Binder side chains at the surface of a BMC domain

A histidine sits on a strand of the target, a BMC domain-containing protein from Ignavibacteriota, offering a ring that can both hydrogen-bond and lie against nonpolar side chains. We compare variants of a 94-residue minibinder that covers this site. Every structure and effect described here is predicted, and none rests on a binding measurement.

Target sequence: MDFESLGIFETSSVSSLLKALEGMQKQKSIKFVGKQVLGEGISAAFVSGKLGAVNLALTAGAEAISSSNEFRSMHIIPLPHKNLFSIIGIKKN

Starting binder: PRKFILEDPEGKKVLITSFINFILALAHLLGWKIITDPKEEGTMSKSDRELLKMMRKTDPKKLKLFHIDAEGNVREITLEEGFEYLKEWIEEMQ

Each step edits the parent, the best design so far. Edited residues belong to the binder, and the residues they touch belong to the target.

We begin with I20T. Ile20, on the first helix, rests against the target's Ile8, Glu10, Leu38 and Ala44. The edit is expected to reduce affinity. No reliable bound arrangement emerges, but threonine is probably too small and polar for this mostly hydrophobic patch.

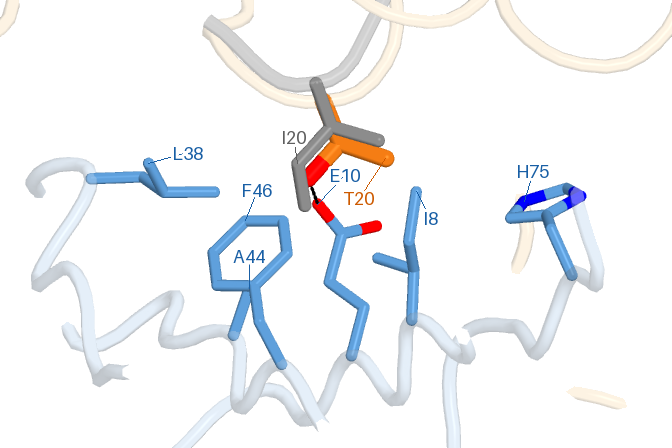
I20T, with the old side chain gray, the new one orange, and target residues including Ile8, Leu38 and Ala44 blue. Throughout, dashed lines are the polar contacts of just the one model drawn; a bond that most other predictions lack is treated as absent in the text.

K33P replaces a loop lysine that grazes Ile76, Ile77 and Pro78. Predicted binding is about the same, so the parent stays. Proline settles against Pro78, a contact that apparently adds little.

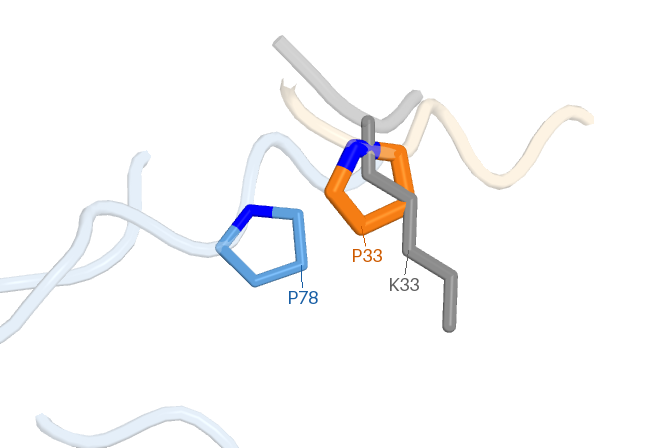
K33P beside target Pro78.

On the third helix, K87A shortens a lysine that only brushes the target's Ile87. This is expected to hurt. The variant cannot be placed with confidence, and so faint an original contact does not explain the loss.

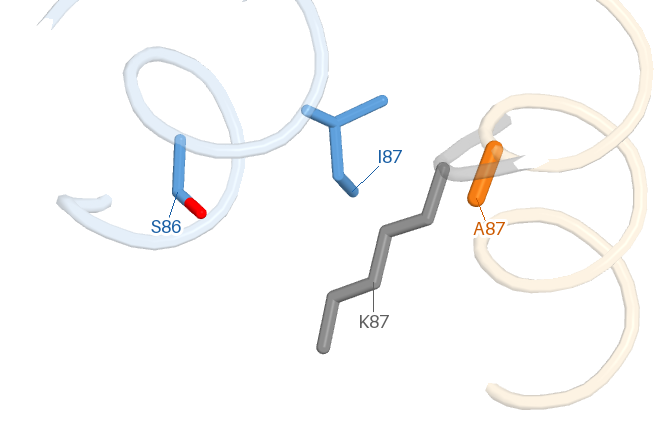
K87A with target Ser86 and Ile87.

F19R/F83V removes two rings: Phe19 lies on Gln36, Leu38 and Phe46, and Phe83 on Ile87 and Ile88. Predicted binding is weaker, with no dependable model of the complex. Lost hydrophobic contact is a likely cause, though neither edit can be blamed alone.

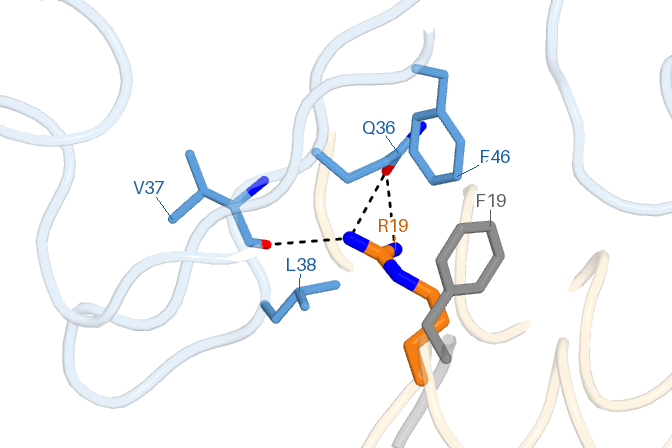
F19R with target Gln36, Leu38 and Phe46.

W32R/E40Q changes two loop residues. Trp32 touches Ile77 and Leu84, while Glu40 has no consistent partner. The pair is expected to enhance affinity greatly and is carried forward. Arg32 hydrogen-bonds to the Leu79 backbone, and Gln40 to the Met74 backbone while fitting against Phe71, Ser73 and Met74. The binder's Ile23 also reaches Ile88. The new bonds plausibly anchor the loops, but the credit cannot be divided.

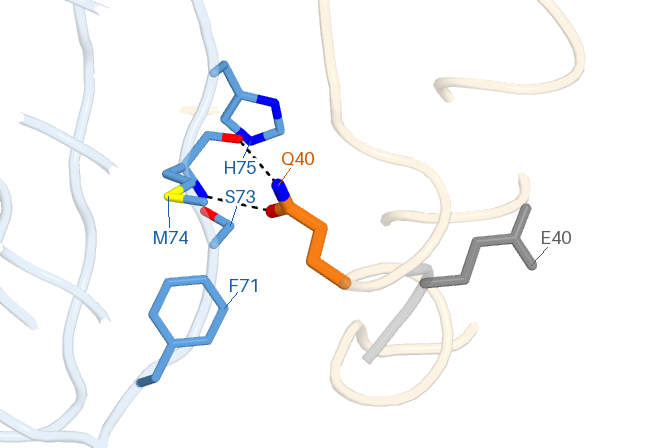
E40Q with target Phe71, Ser73 and Met74.

Next is D48Y, on the second helix, where Asp48 now only skims Arg72. Predicted binding weakens. Tyrosine hydrogen-bonds to Glu10 and leans on Ser73, which the binder's Gln40 stops touching, so the ring may be crowding a useful neighbour.

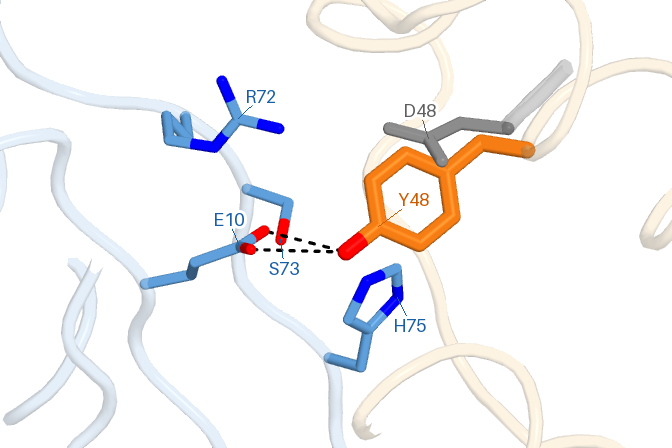
D48Y with target Glu10, Arg72 and Ser73.

I34F enlarges a loop residue in light contact with His75, Ile76 and Ile77. The change is expected to hurt. Phenylalanine meets Ile77, but the binder's Ile20 loses Leu38, suggesting that the extra bulk disturbs the fit elsewhere.

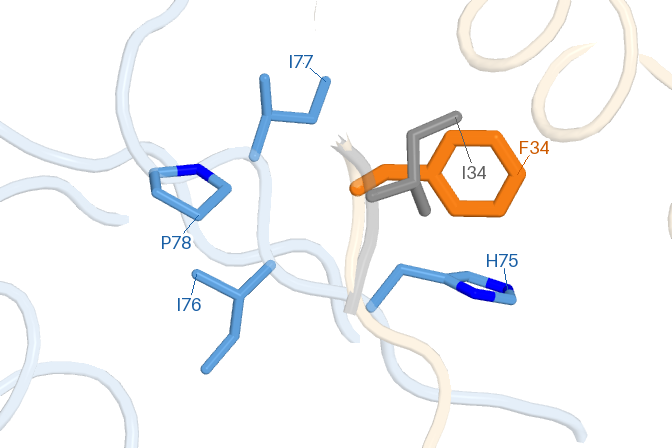
I34F with target His75 through Pro78.

I20Y alters the isoleucine nestled among Ile8, Glu10, Leu38, Ala44 and, in this parent, Phe46. Predicted binding is far weaker. The binder's placement becomes uncertain, probably because tyrosine is too large for the space.

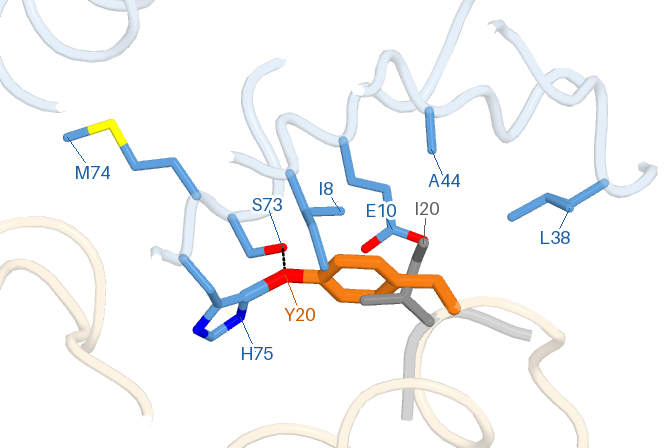
I20Y with target Ile8, Glu10, Leu38 and Ala44.

In Q40M/K87E, the glutamine bonded to the Met74 backbone changes along with the lysine that brushes Ile87. Together they are expected to reduce affinity. Met40 keeps only Phe71, Glu87 remains marginal, and the binder's Asp37 picks up Met74. The missing hydrogen bond may be responsible, although the charge reversal could contribute.

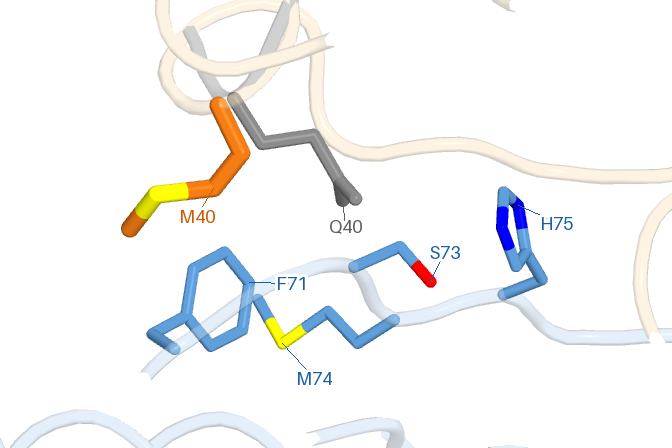
Q40M with target Phe71, Ser73 and Met74.

Q40F changes only that glutamine, which lies against Phe71, Ser73 and Met74. Predicted binding is weaker. The ring reaches Ala62, Phe71 and Met74 but cannot make the hydrogen bond. Elsewhere in the binder, Asp37 gains Met74 and Phe19 loses Gln36. Nonpolar contact seems a poor substitute for the amide.

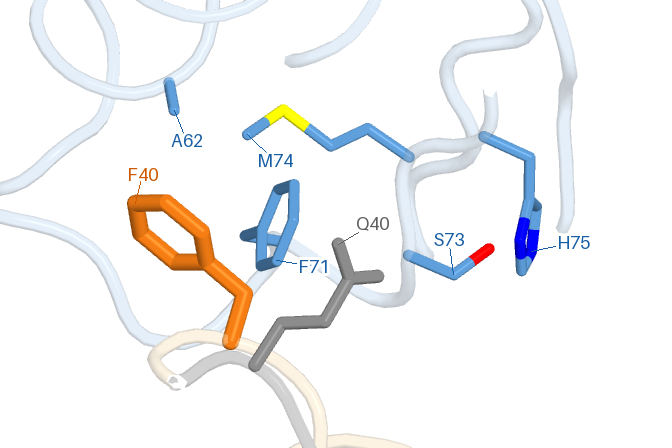
Q40F with target Ala62, Phe71 and Met74.

D48Q replaces the aspartate that skims Arg72. It is expected to help, and this variant becomes the parent. Gln48 hydrogen-bonds to Ser73 and His75 and rests against the histidine, while the binder's Met44 gains a main-chain hydrogen bond with Arg72. A neutral amide probably reaches these partners without tyrosine's bulk or a negative charge near the target's Glu10.

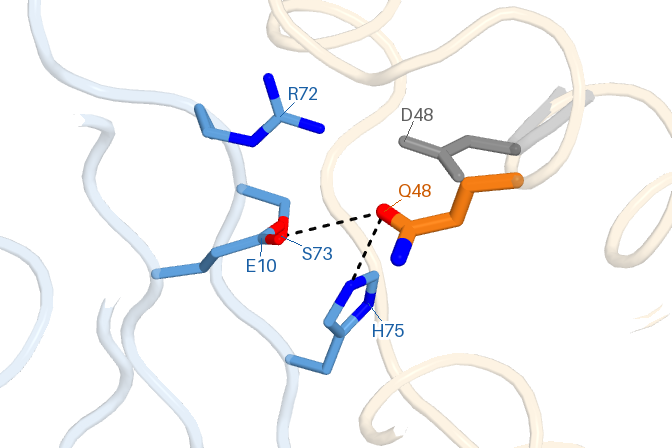
D48Q with target Glu10, Ser73 and His75.

I20N/Q48R exchanges the isoleucine on the Ile8 and Leu38 patch and the glutamine bonded to Ser73 and His75. The combination is expected to reduce affinity. Arg48 keeps those bonds and forms a salt bridge with Glu10, to which Asn20 also hydrogen-bonds. However, Asn20 lacks the Ile8 and Ala44 contacts, and the binder's Phe19 and Ala27 lose Phe46 and Ile77, respectively. The polar gains apparently cannot repay the hydrophobic losses.

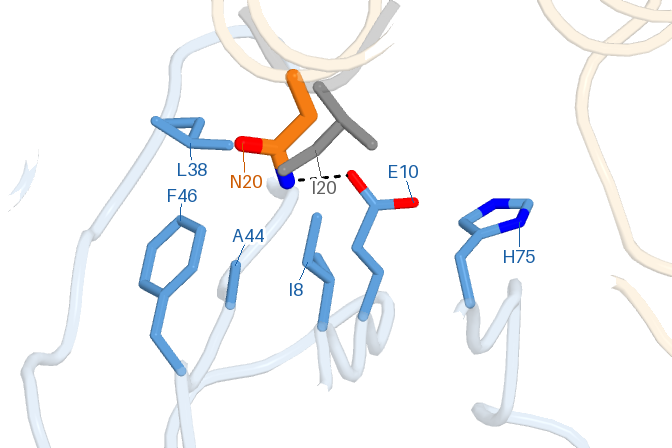
I20N with target Ile8, Glu10 and Leu38.

K87V/M93Y edits the third helix, where Lys87 grazes Ile87 and Met93 touches Gln36 and Leu38. Predicted binding comes out weaker. Val87 sits against Ile87, and Tyr93 contacts Leu38 and hydrogen-bonds to its backbone. The binder's Ala27 loses Ile77, which may matter, but the contacts give no clear explanation.

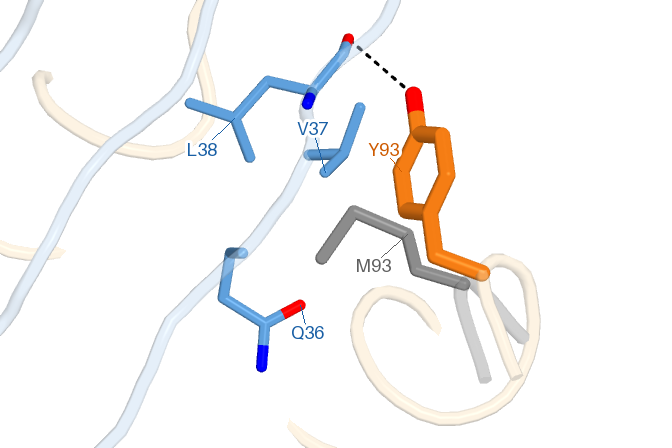
M93Y with target Gln36, Val37 and Leu38.

L30S shrinks a first-helix leucine lying against His81. The edit is expected to enhance affinity and is kept. Serine still touches His81. Elsewhere in the binder, Arg32 settles onto Leu79 and Pro80 and Phe83 reaches His81, although Gln48 lies less snugly on His75. The smaller side chain may let its neighbours close around the target's loop.

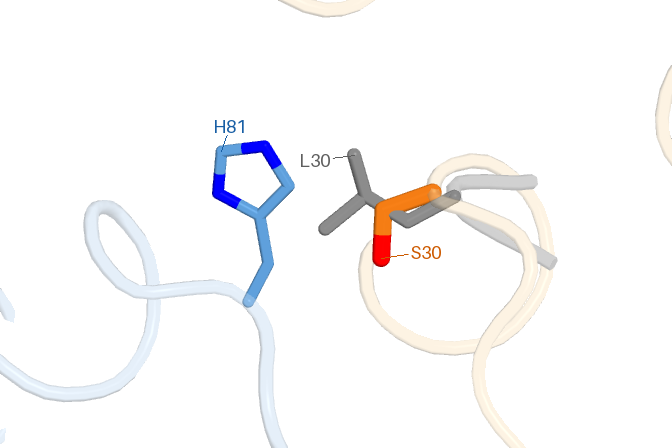
L30S beside target His81.

L24Y puts a ring in place of a leucine that touches His75. This step is expected to hurt. Tyrosine adds contact with Ile8 and a hydrogen bond to His75, and the binder's Ile34 also meets His75. Yet the binder's Gln40 loses its close fit against Met74, perhaps the price of accommodating the ring.

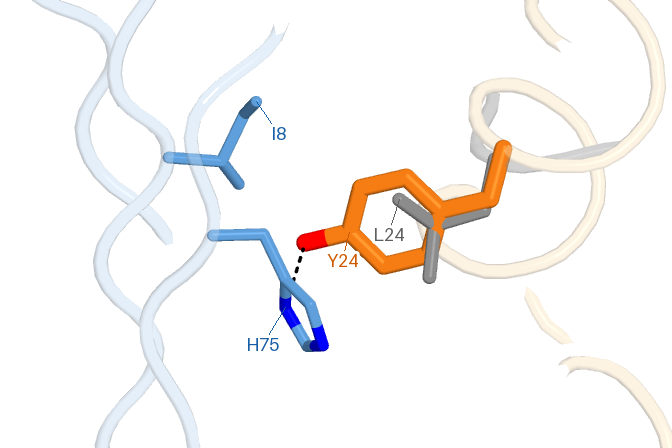
L24Y with target Ile8 and His75.

F19I/I23E changes Phe19, which covers Gln36, Leu38 and Phe46, and Ile23, which meets Phe46, Leu84 and Ile88. Predicted binding is essentially unchanged, and the parent stays. Ile19 gives up Phe46, while Glu23 retains the old contacts and hydrogen-bonds to Gln36. A loss and a gain may be cancelling.

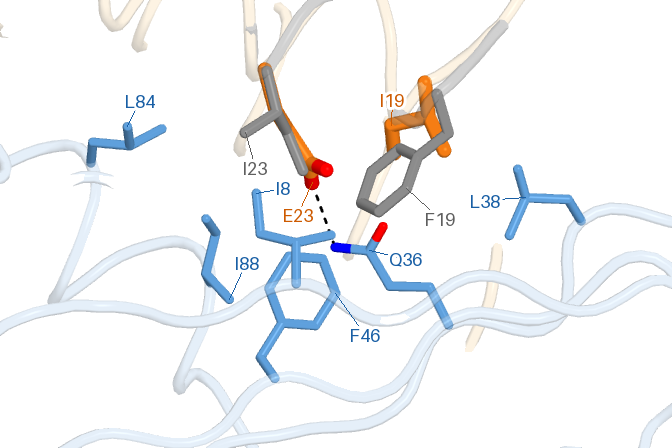
F19I/I23E with target Gln36, Leu38, Phe46 and Ile88.

M44Y alters a loop residue whose main chain pairs with that of Arg72. It is expected to reduce affinity. Tyrosine spreads over Phe71, Arg72, Ser73 and His75 and bonds to the Met74 backbone. The binder's Gln40 loses its own bond there and its Ser73 contact, and its Thr43 slips off Arg72. Tyrosine seems to compete for an occupied site.

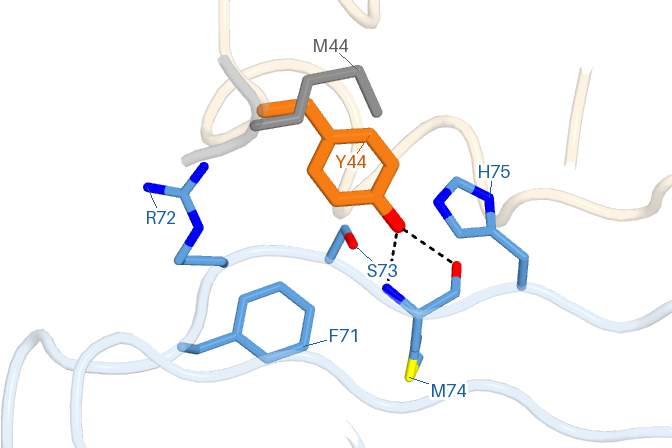
M44Y with target Phe71 through His75.

R32W/F83Y replaces the arginine on Leu79 and Pro80 and the phenylalanine against His81, Asn83, Leu84 and Ile87. Predicted binding is much weaker. Trp32 touches Ile77, Pro80, His81 and Leu84 but lacks the bond to Leu79, and Tyr83 keeps only Ile87. In the binder, Ser30 also loses His81, while Lys33 gains Pro78. Either edit could be loosening the hold on this region.

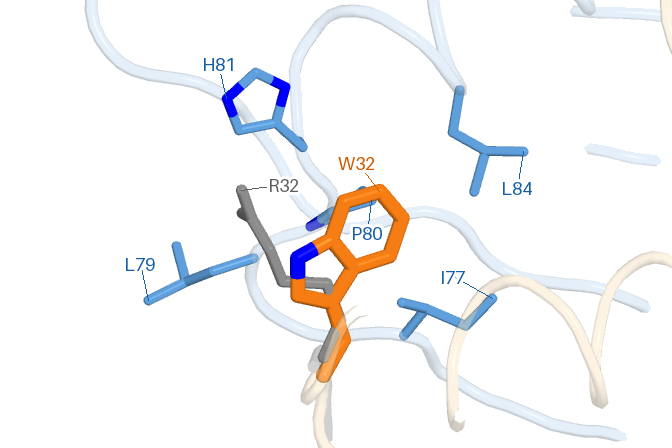
R32W with target Ile77, Leu79, Pro80 and His81.

K33L swaps the lysine lying loosely beside Ile76, Ile77 and Pro78. Expected affinity hardly moves, so the edit is left behind. Leucine contacts Pro78, as proline does, and the binder's Gln94 hydrogen-bonds to the Lys92 backbone. Position 33 appears tolerant.

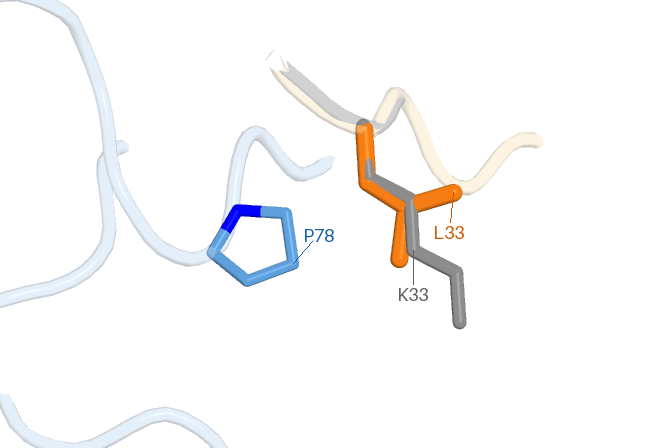
K33L beside target Pro78.

The best design of the series carries L30S/W32R/E40Q/D48Q. Its interface is modelled with confidence, and its predicted binding is far stronger than that of the start.

Final binder: PRKFILEDPEGKKVLITSFINFILALAHLSGRKIITDPKQEGTMSKSQRELLKMMRKTDPKKLKLFHIDAEGNVREITLEEGFEYLKEWIEEMQ

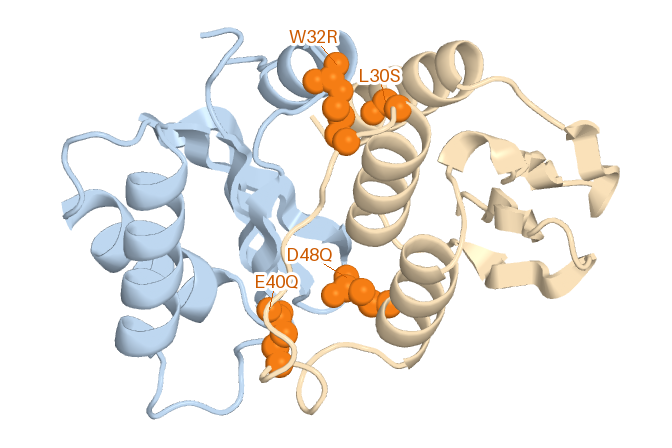
The final complex, with the target pale blue, the binder pale orange and side chains that differ from the start as orange spheres.

The predictions favor a hydrophobic centre, with binder Phe19, Ile20 and Ile23 over the target's Ile8, Leu38, Ala44 and Phe46, and binder Phe83 against the helix bearing Leu84 and Ile87. At position 20, isoleucine is preferred to threonine and especially to tyrosine, whereas positions 19 and 23 tolerate at least one paired change.

Around that centre, they favor polar binder side chains with definite partners: Arg32 for the Leu79 backbone, Gln40 for the Met74 backbone, and Gln48 for Ser73 and His75, together with a small serine at position 30 beside His81. They argue against aromatic rings at binder positions 24, 34, 40, 44 and 48, where new contacts come at the expense of existing ones.